The target is the protein 4387_t:CDS:1 from Glomeromycetes, a class of fungi known for living in partnership with plant roots; the sequence shown may be one domain of it. The binder is a nanobody, a single antibody domain of 119 residues. Nothing here is measured: the structures come from a structure prediction model, and so does every effect on binding, read from how that model scores the interface.

Target sequence: MPKQSATPSNNVYDTQNEKIELFFKSLKNKPIVEQKQKLGDRLFPKVKTADKNLRMKIQANKITIIFLEINDLHELAHSMNDPDIFKVKFEAAVTKITAAK
Starting binder sequence: QVQLAETGGGLVQPGGARTLSCAASESILSFNYMGWYRQAPGKPRELVAEISSDGSTDYGDSLKGRFTISRDNAANTVNLQMNNLAPEDTALYYCNAFTYRGDRFRLYWGQGTQVTVSS

The predicted pose of the binder on its target:
């Protein structure tokens, strides 16, 4: 479910977007695998929480690795702060794990 | 501590081929990715090739078809076959390994092996 709103609640997302841009700028010119390392450490707690809330009993590190295989890491970084987009990507990653069985 | 050791570098004529090998101090199957990066003087370190634990591969732009990454589980090495080498491929080539361990994503680098393509 996309979130596009002009309400005061969007100010929280705007502040988070600024933080993500600063974070991603700090990775400028670093090897992509180092960017994945830093993003992975930010992603992993969110994946664990999603697994717990949905009772999926997944291997959170494996799901996080699938997230990191997304070609556009800048897009991925921002998706961490949008609960609806994050959930869609999380469910796609879970499906990929179960389909590979 | 994980250690990675690159071998196979050296001087190569243009159009030539070379295989780089990366030996690891523990099972290569314990890492989520292993891969090769390269760095020419004054340039950032860039992806050459990467192989995931499930065997999936990825390559740097314009390198697919000339470069092939593979795993040798028996030798516990990750290998990079480089074909049709050009002076633009001259660089220090680094092996790396990436995995989740100890509540963090860990990134390990080798010391690098120099490949020089002379005209």
């Amino acid at each position: 479910m996309p979130k596009q709103s002009a309400t005061p609640s969007n100010n929280v997302y705007d502040t988070q977007n600024e933080k993500i841009e600063l974070f991603f700028k700090s990775l400028k010119n670093k090897p992509i695998v180092e960017q994945k390392q830093k993003l992975g450490d930010r992603l992993f707690p969110k994946v664990k929480t999603a697994d717990k809330n949905l009772r999926m009993k997944i291997q959170a590190n494996k799901i996080t690795i699938i997230f990191l295989e997304i070609n556009d890491l800048h897009e991925l970084a921002h998706s961490m702060n949008d609960p609806d987009i994050f959930k869609v990507k999380f469910e796609a990653a879970v499906t990929k794990i179960t389909a590979a069985k | 501590q994980v250690q990675l050791a690159e071998t196979g570098g050296g001087l190569v004529q243009p159009g030539g081929a070379r295989t780089l090998s990366c030996a690891a101090s523990e099972s290569i199957l314990s890492f989520n990715y292993m891969g090769w990066y390269r760095q020419a003087p004054g340039k950032p370190r860039e992806l050459v090739a990467e192989i995931s634990s499930d065997g999936s591969t990825d390559y740097g732009d314009s390198l697919k078809g000339r470069f092939t990454i593979s795993r040798d589980n028996a030798a516990n090495t990750v290998n990079l076959q480089m074909n049709n080498l050009a002076p633009e491929d001259t660089a220090l080539y680094y092996c790396n390994a990436f995995t989740y361990r100890g509540d963090r994503f860990r990134l390990y680098w080798g010391q690098g092996t120099q490949v020089t393509v002379s005209s």

Residues are numbered sequentially along each chain, so binder numbers may differ from standard antibody numbering.

Where does the nanobody sit? The site is mostly helical. One stretch of the target runs from P31, in a loop, through V33, K36, Q37, D41 and F44 to K48; the other runs from K57 through N61, T64, I65 and L68 to E69. Greasy residues (V33, F44, I65, L68) lie among charged ones (K36, D41, K48, K57, E69), so a binder has to satisfy both kinds.

In the starting model, the binder's F98 and F105, both in CDR3, cover much of the greasy surface. Binder E50, in CDR2, forms a salt bridge with target K36, and binder R104, in CDR3, forms one with target D41. Framework residues Y37, R45 and W109 rest against the target around P31 and V33. This design is the first incumbent.

Begin in CDR3, where binder Y100 lies against target F44 and N61. What happens if the aromatic ring gives way to a long, positively charged chain, Y100R?

Prediction: the mutant is expected to bind about as well as the incumbent, which therefore stays. R100 still packs against F44 and N61. Nearby, R104 adds packing on D41 while F105 loses its contact with F44. Presumably arginine is long enough to cover the same patch without the ring.

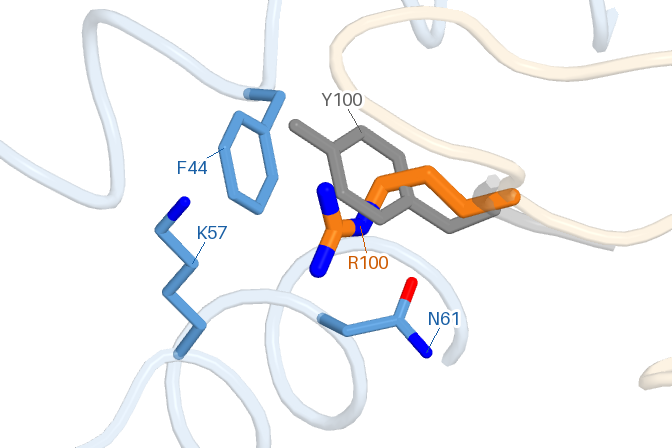
Close-up of Y100R, with the old side chain gray, the new one orange and target residues F44, K57 and N61 blue. Dashes in these pictures mark polar contacts in a single prediction; only those that persist from model to model count as bonds in the text.

Stay at that position, but try a smaller, greasy side chain, and give the neighboring F105 a hydroxyl group: Y100L + F105Y. Does the pair help?

Prediction: this mutant is predicted to bind better, and it becomes the incumbent. L100 keeps the contacts with F44 and N61. Y105 keeps its backbone hydrogen bonds to Q37 and D41 and most of its packing, though not that on I65, and it gains a hydrogen bond to N61. Binder D103 also picks up a salt bridge with K48. The added hydroxyl plausibly explains the new bond to N61, but the two substitutions arrive together, so neither can claim the gain.

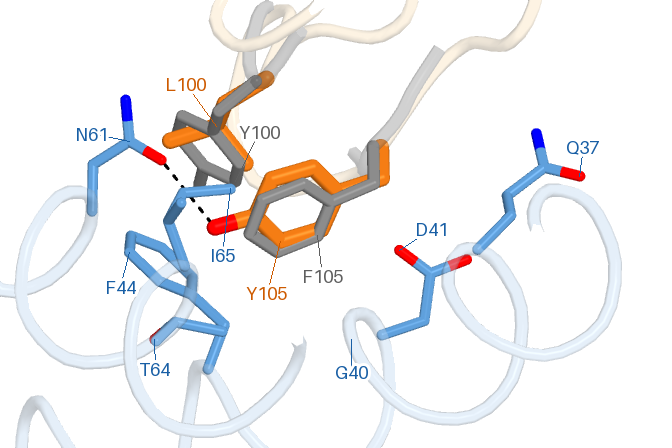
Close-up of Y100L and F105Y beside target residues Q37, G40, D41, F44, N61, T64 and I65.

Now consider two tyrosines. Y33, in CDR1, packs on target I65 and E69; Y105 is the CDR3 residue just introduced. Can both become small and polar or charged, as Y33T + Y105D?

Prediction: far worse binding is expected, and the incumbent holds. The model finds no placement it trusts, so the old contacts of both tyrosines can't be counted on. An acidic D105 would sit close to the target's own acidic D41, a likely source of repulsion. The share owed to Y33T remains unknown.

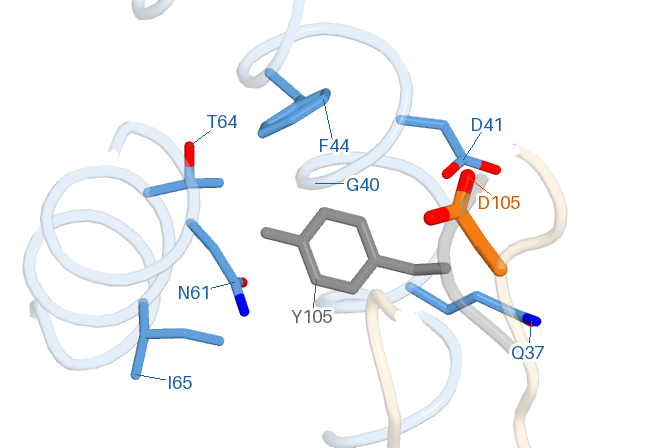
Close-up of Y105D, laid onto the incumbent's pose, beside target residues Q37, G40, D41, F44, N61, T64 and I65.

What if Y33 loses only its hydroxyl, while L100 turns from greasy to acidic? The mutant is Y33F + L100D.

Prediction: again the mutant is predicted to bind far worse, so nothing is carried forward. The binding pose is no longer reliable. L100 had been packing on F44 and N61, and a charged aspartate is probably a poor partner for the greasy F44. Still, the test changes two positions and can't divide the loss between them.

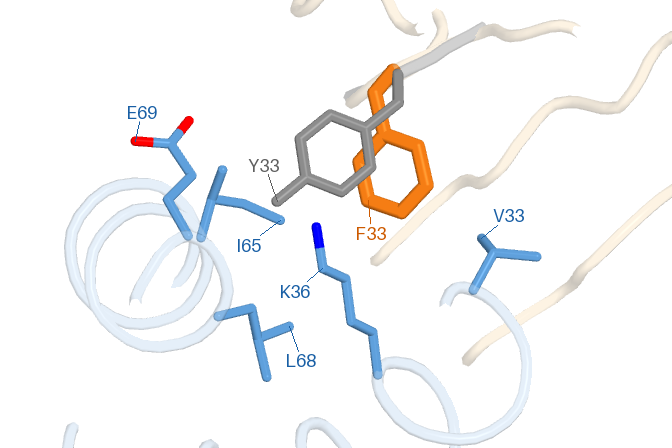
Close-up of Y33F, laid onto the incumbent's pose, beside target residues V33, K36, I65, L68 and E69.

Next come binder N32, in CDR1, which hydrogen-bonds to N61 and packs on I65, and F98, in CDR3, which touches V33, K36, Q37, I65 and L68. Would two aliphatic side chains, N32L + F98I, serve as well?

Prediction: no; binding is computed to be far worse, and the incumbent remains. The model can't place the mutant with confidence. Leucine has no polar group with which to replace the side chain's bond to N61, which may be part of the cost. How much comes from losing the ring at 98 can't be told from this pair.

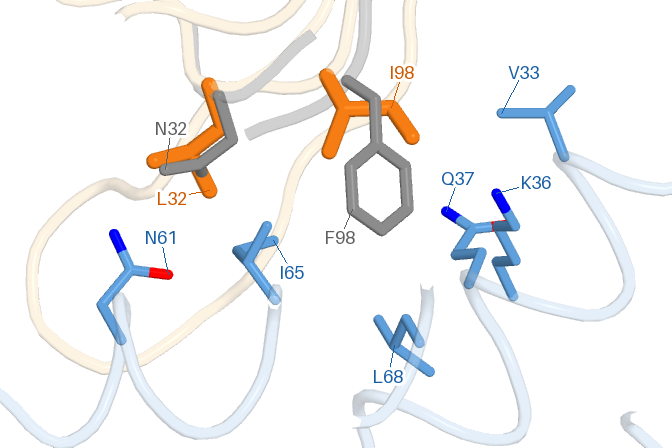
Close-up of N32L and F98I, laid onto the incumbent's pose, beside target residues V33, K36, Q37, N61, I65 and L68.

Binder L107, near the end of CDR3, packs on V33 and E34. If a greasy residue works there, does a much bigger one work too? Try L107W.

Prediction: the mutant falls far behind the incumbent in expected binding and is set aside. This is a single substitution, so the effect belongs to position 107. The modelled interface becomes uncertain, perhaps because tryptophan is too bulky for the space leucine fills.

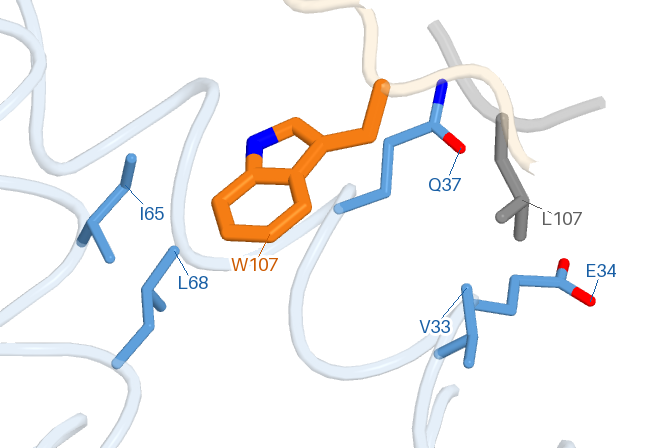
Close-up of L107W beside target residues V33, E34, Q37, I65 and L68.

Then go the other way at 107, to no side chain at all, and take the hydroxyl off Y105: Y105F + L107G. Is that tolerated?

Prediction: a large loss is expected, and the incumbent is unchanged. The model offers no dependable pose. F105 alone needn't be ruinous, since the starting design carries it in a modelled complex. Glycine, though, has no side chain to pack on V33 and E34, which makes it a reasonable suspect, not a proven one.

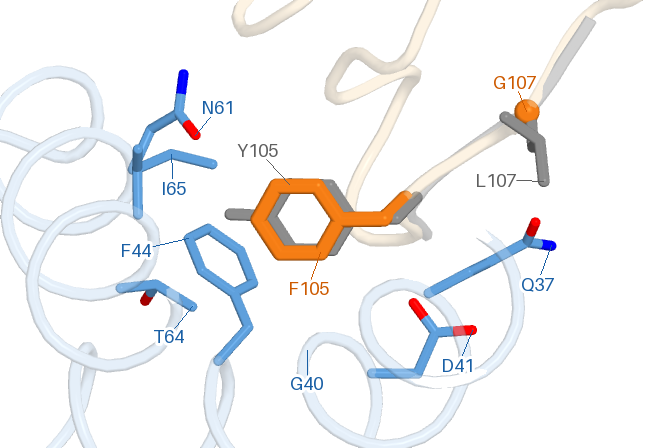
Close-up of Y105F and L107G beside target residues Q37, G40, D41, F44, N61, T64 and I65.

Binder R104 both packs on target D41 and forms a salt bridge with it. What does R104P do?

Prediction: this mutant is predicted to bind far worse, and the incumbent keeps its arginine. With only one substitution, the loss traces to position 104. Proline carries no charge, so it can't pair with D41. That lost attraction is the likeliest simple reason, although the model's uncertainty about the whole pose hides the details.

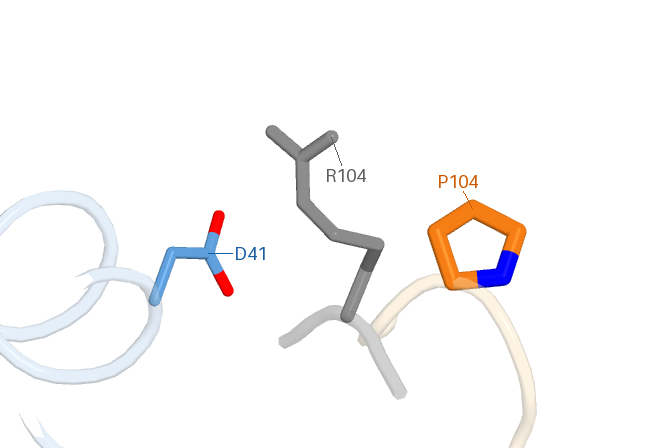
Close-up of R104P, laid onto the incumbent's pose, beside target residue D41.

Could the two large aromatic residues of CDR3 both be swapped for aliphatic ones, F98I + Y105L?

Prediction: expected binding drops by a large margin, and the incumbent stands. No trustworthy arrangement emerges. Leucine at 105 can't make the side-chain hydrogen bond that Y105 makes to N61, which may contribute. F98I has now appeared in two poor mutants, each time with a partner, so its own effect is still unresolved.

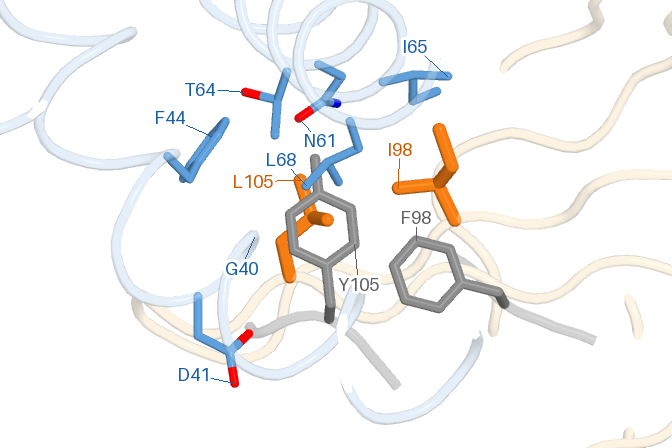
Close-up of F98I and Y105L beside target residues G40, D41, F44, N61, T64, I65 and L68.

Turn to CDR2. Binder E50 forms a salt bridge with target K36. What if its charge is reversed, as in E50R?

Prediction: far worse binding is computed, and the incumbent is kept. The substitution stands alone, so position 50 is responsible. Arginine would bring a positive charge towards the positive K36, turning attraction into probable repulsion. The model no longer commits to a pose.

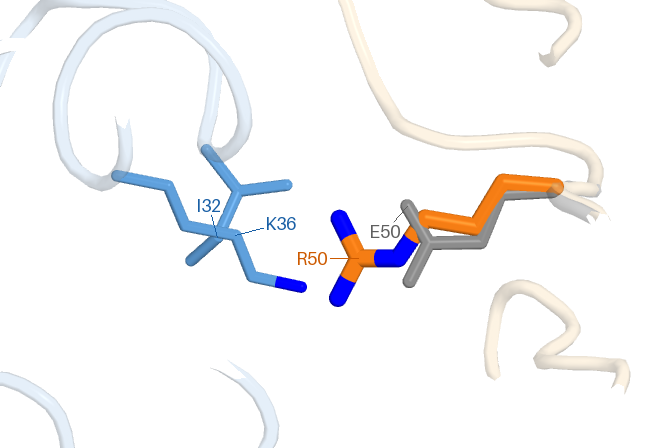
Close-up of E50R, laid onto the incumbent's pose, beside target residues I32 and K36.

How finely is position 98 tuned? F98Y keeps the aromatic ring and adds just one hydroxyl.

Prediction: even this mutant is predicted to bind far worse, so F98 stays. Here the position is tested by itself. F98 lies against the greasy V33, I65 and L68 as well as K36 and Q37, and a polar hydroxyl may be unwelcome in such company. The confident pose is lost with it.

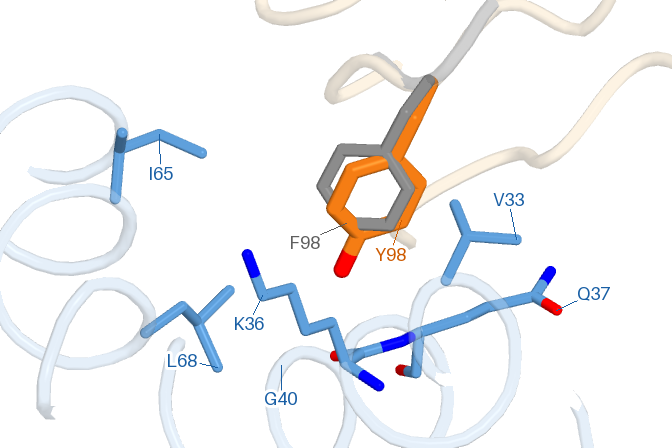
Close-up of F98Y beside target residues V33, K36, Q37, G40, I65 and L68.

Binder N96, in CDR3, sits only at the fringe of V33. Suppose it becomes a large greasy residue while Y105 becomes histidine: N96F + Y105H. Does new packing make up for the change at 105?

Prediction: it doesn't; the mutant is expected to bind far worse, and the incumbent survives. This time some contacts can be read. F96 does pack on V33. H105 keeps the backbone hydrogen bonds to Q37 and D41 and adds another to D41, but it loses the packing on F44 and T64 and the bond to N61. Histidine's smaller size may explain the reduced coverage. The separate effect of N96F isn't known.

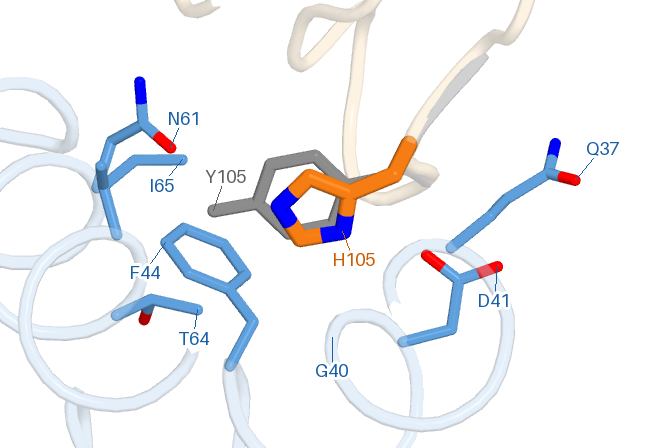
Close-up of Y105H beside target residues Q37, G40, D41, F44, N61, T64 and I65.

What if N32 and F98 are both cut down to very small residues, N32G + F98S?

Prediction: a large loss in binding is computed, and the incumbent goes on. The model can't settle the complex. Serine is small and polar where F98 offers a broad greasy surface, so lost packing is a fair inference. Whether N32G matters as well can't be separated.

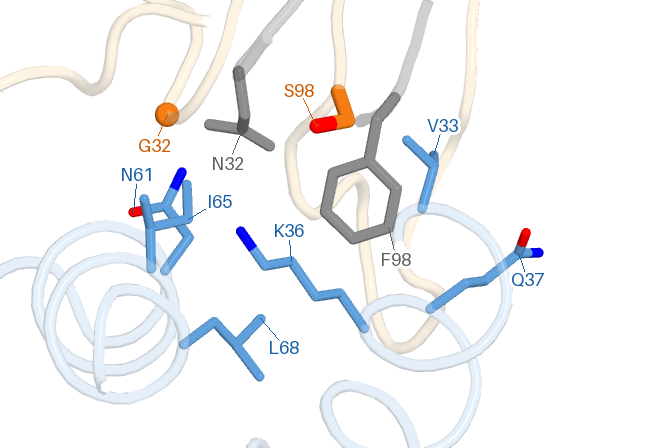
Close-up of N32G and F98S beside target residues V33, K36, Q37, N61, I65 and L68.

Now a residue that doesn't steadily touch the target at all: L29, in CDR1. Can trimming it, L29A, change anything?

Prediction: yes, the mutant is predicted to bind better, and it takes over as the incumbent. A29 has no steady contact either. The differences appear elsewhere: the backbone of binder G102 hydrogen-bonds to K57, and D103 forms a salt bridge with K57. Less favorably, binder D54 comes close to E69, which is also negative. These contacts accompany the gain, but they don't show how a change at 29 brings it about.

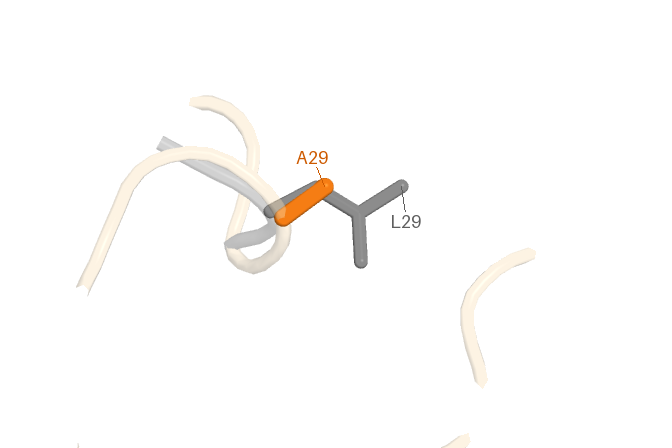
Close-up of L29A, with no target residue close enough to be drawn.

In this new incumbent, Y33 packs on K36, I65 and E69, and its side chain hydrogen-bonds to the backbone of I65. S52, in CDR2, lies at the edge of E69. What follows from Y33F + S52T?

Prediction: better binding is expected, and this mutant becomes the incumbent. F33 gives up the old contacts and packs on V33 instead, as N96 now does too. T52 stays at the edge of E69, while D54 is no longer crowded against that residue. Easing the repulsion between those two negative charges may help, but the pair can't be untangled. Y33F also appeared beside L100D in a poor mutant, so phenylalanine at 33 isn't harmful in every setting.

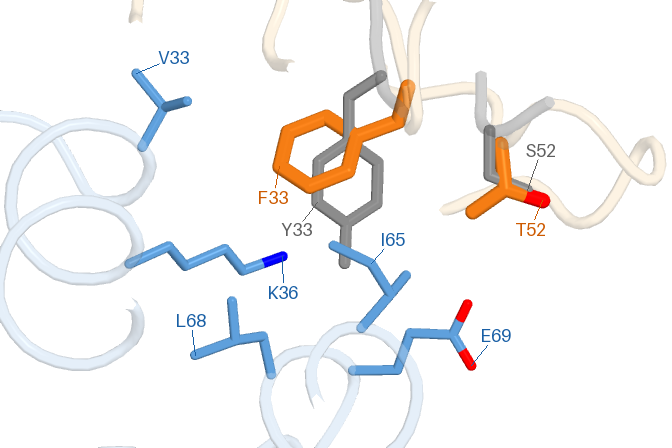
Close-up of Y33F and S52T beside target residues V33, K36, I65, L68 and E69.

Last, can the two key aromatic residues of CDR3 be replaced by long, positively charged ones, F98K + Y105R?

Prediction: the mutant is predicted to bind far worse, and the incumbent is retained. Confidence in the pose disappears. K98 would place a positive charge near the positive K36 and among greasy residues, a probable mismatch. What Y105R adds to the damage isn't isolated.

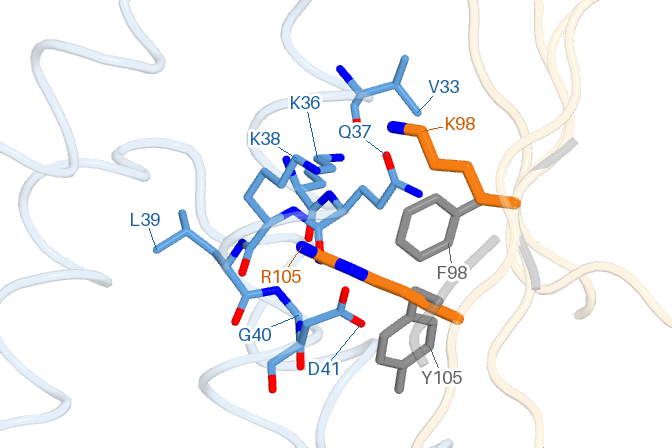
Close-up of F98K and Y105R, laid onto the incumbent's pose, beside target residues V33, K36, Q37, K38, L39, G40 and D41.

The overall best is therefore the mutant that added Y33F + S52T. It differs from the start by L29A, Y33F, S52T, Y100L and F105Y, and is predicted to bind far better than the start, with moderate confidence in its interface.

Final binder sequence: QVQLAETGGGLVQPGGARTLSCAASESIASFNFMGWYRQAPGKPRELVAEITSDGSTDYGDSLKGRFTISRDNAANTVNLQMNNLAPEDTALYYCNAFTLRGDRYRLYWGQGTQVTVSS

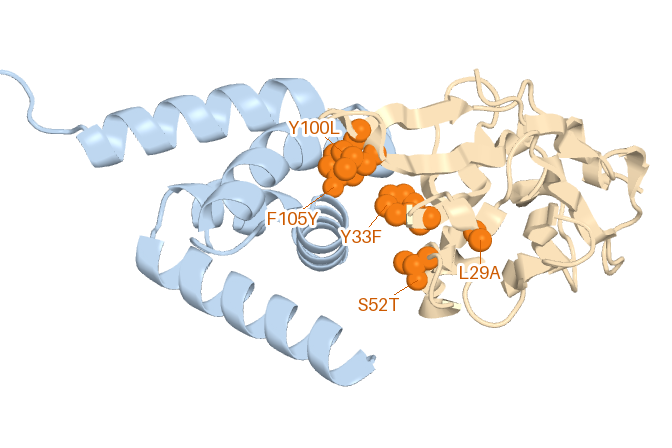
The whole final complex, with the target pale blue, the binder pale orange and the side chains that differ from the start shown as orange spheres.

What, then, does this target want from a binder? The predictions favor phenylalanine at 98, facing V33, I65 and L68: tyrosine fails there by itself, and isoleucine, serine and lysine fail in pairs. At 107 they favor a mid-sized greasy residue. Tryptophan alone is far worse, and glycine does poorly in a pair.

Charges need the right partners. The predictions favor a negative residue at 50 for K36 and a positive one at 104 for D41; E50R and R104P each cost a great deal alone. D103, near K48 and K57, looks well matched but was never varied.

At 105, tyrosine is the best choice seen, combining packing, backbone hydrogen bonds and a bond to N61. Every replacement tried for it came with a second substitution, so the evidence is suggestive only. At 100, leucine belongs to an improved pair, arginine merely equals the original tyrosine, and aspartate appears only in a poor pair.

In CDR1, alanine at 29 is favored on its own evidence, though the reason is unclear. Phenylalanine at 33 and threonine at 52 are supported only together. N32 makes useful-looking contacts, but its changes always came with changes at 98, and N96F was tested only beside Y105H, so both positions remain open. Above all, the predictions advise against putting polar or charged groups at 98, reversing the charge at 50, or losing the positive charge at 104.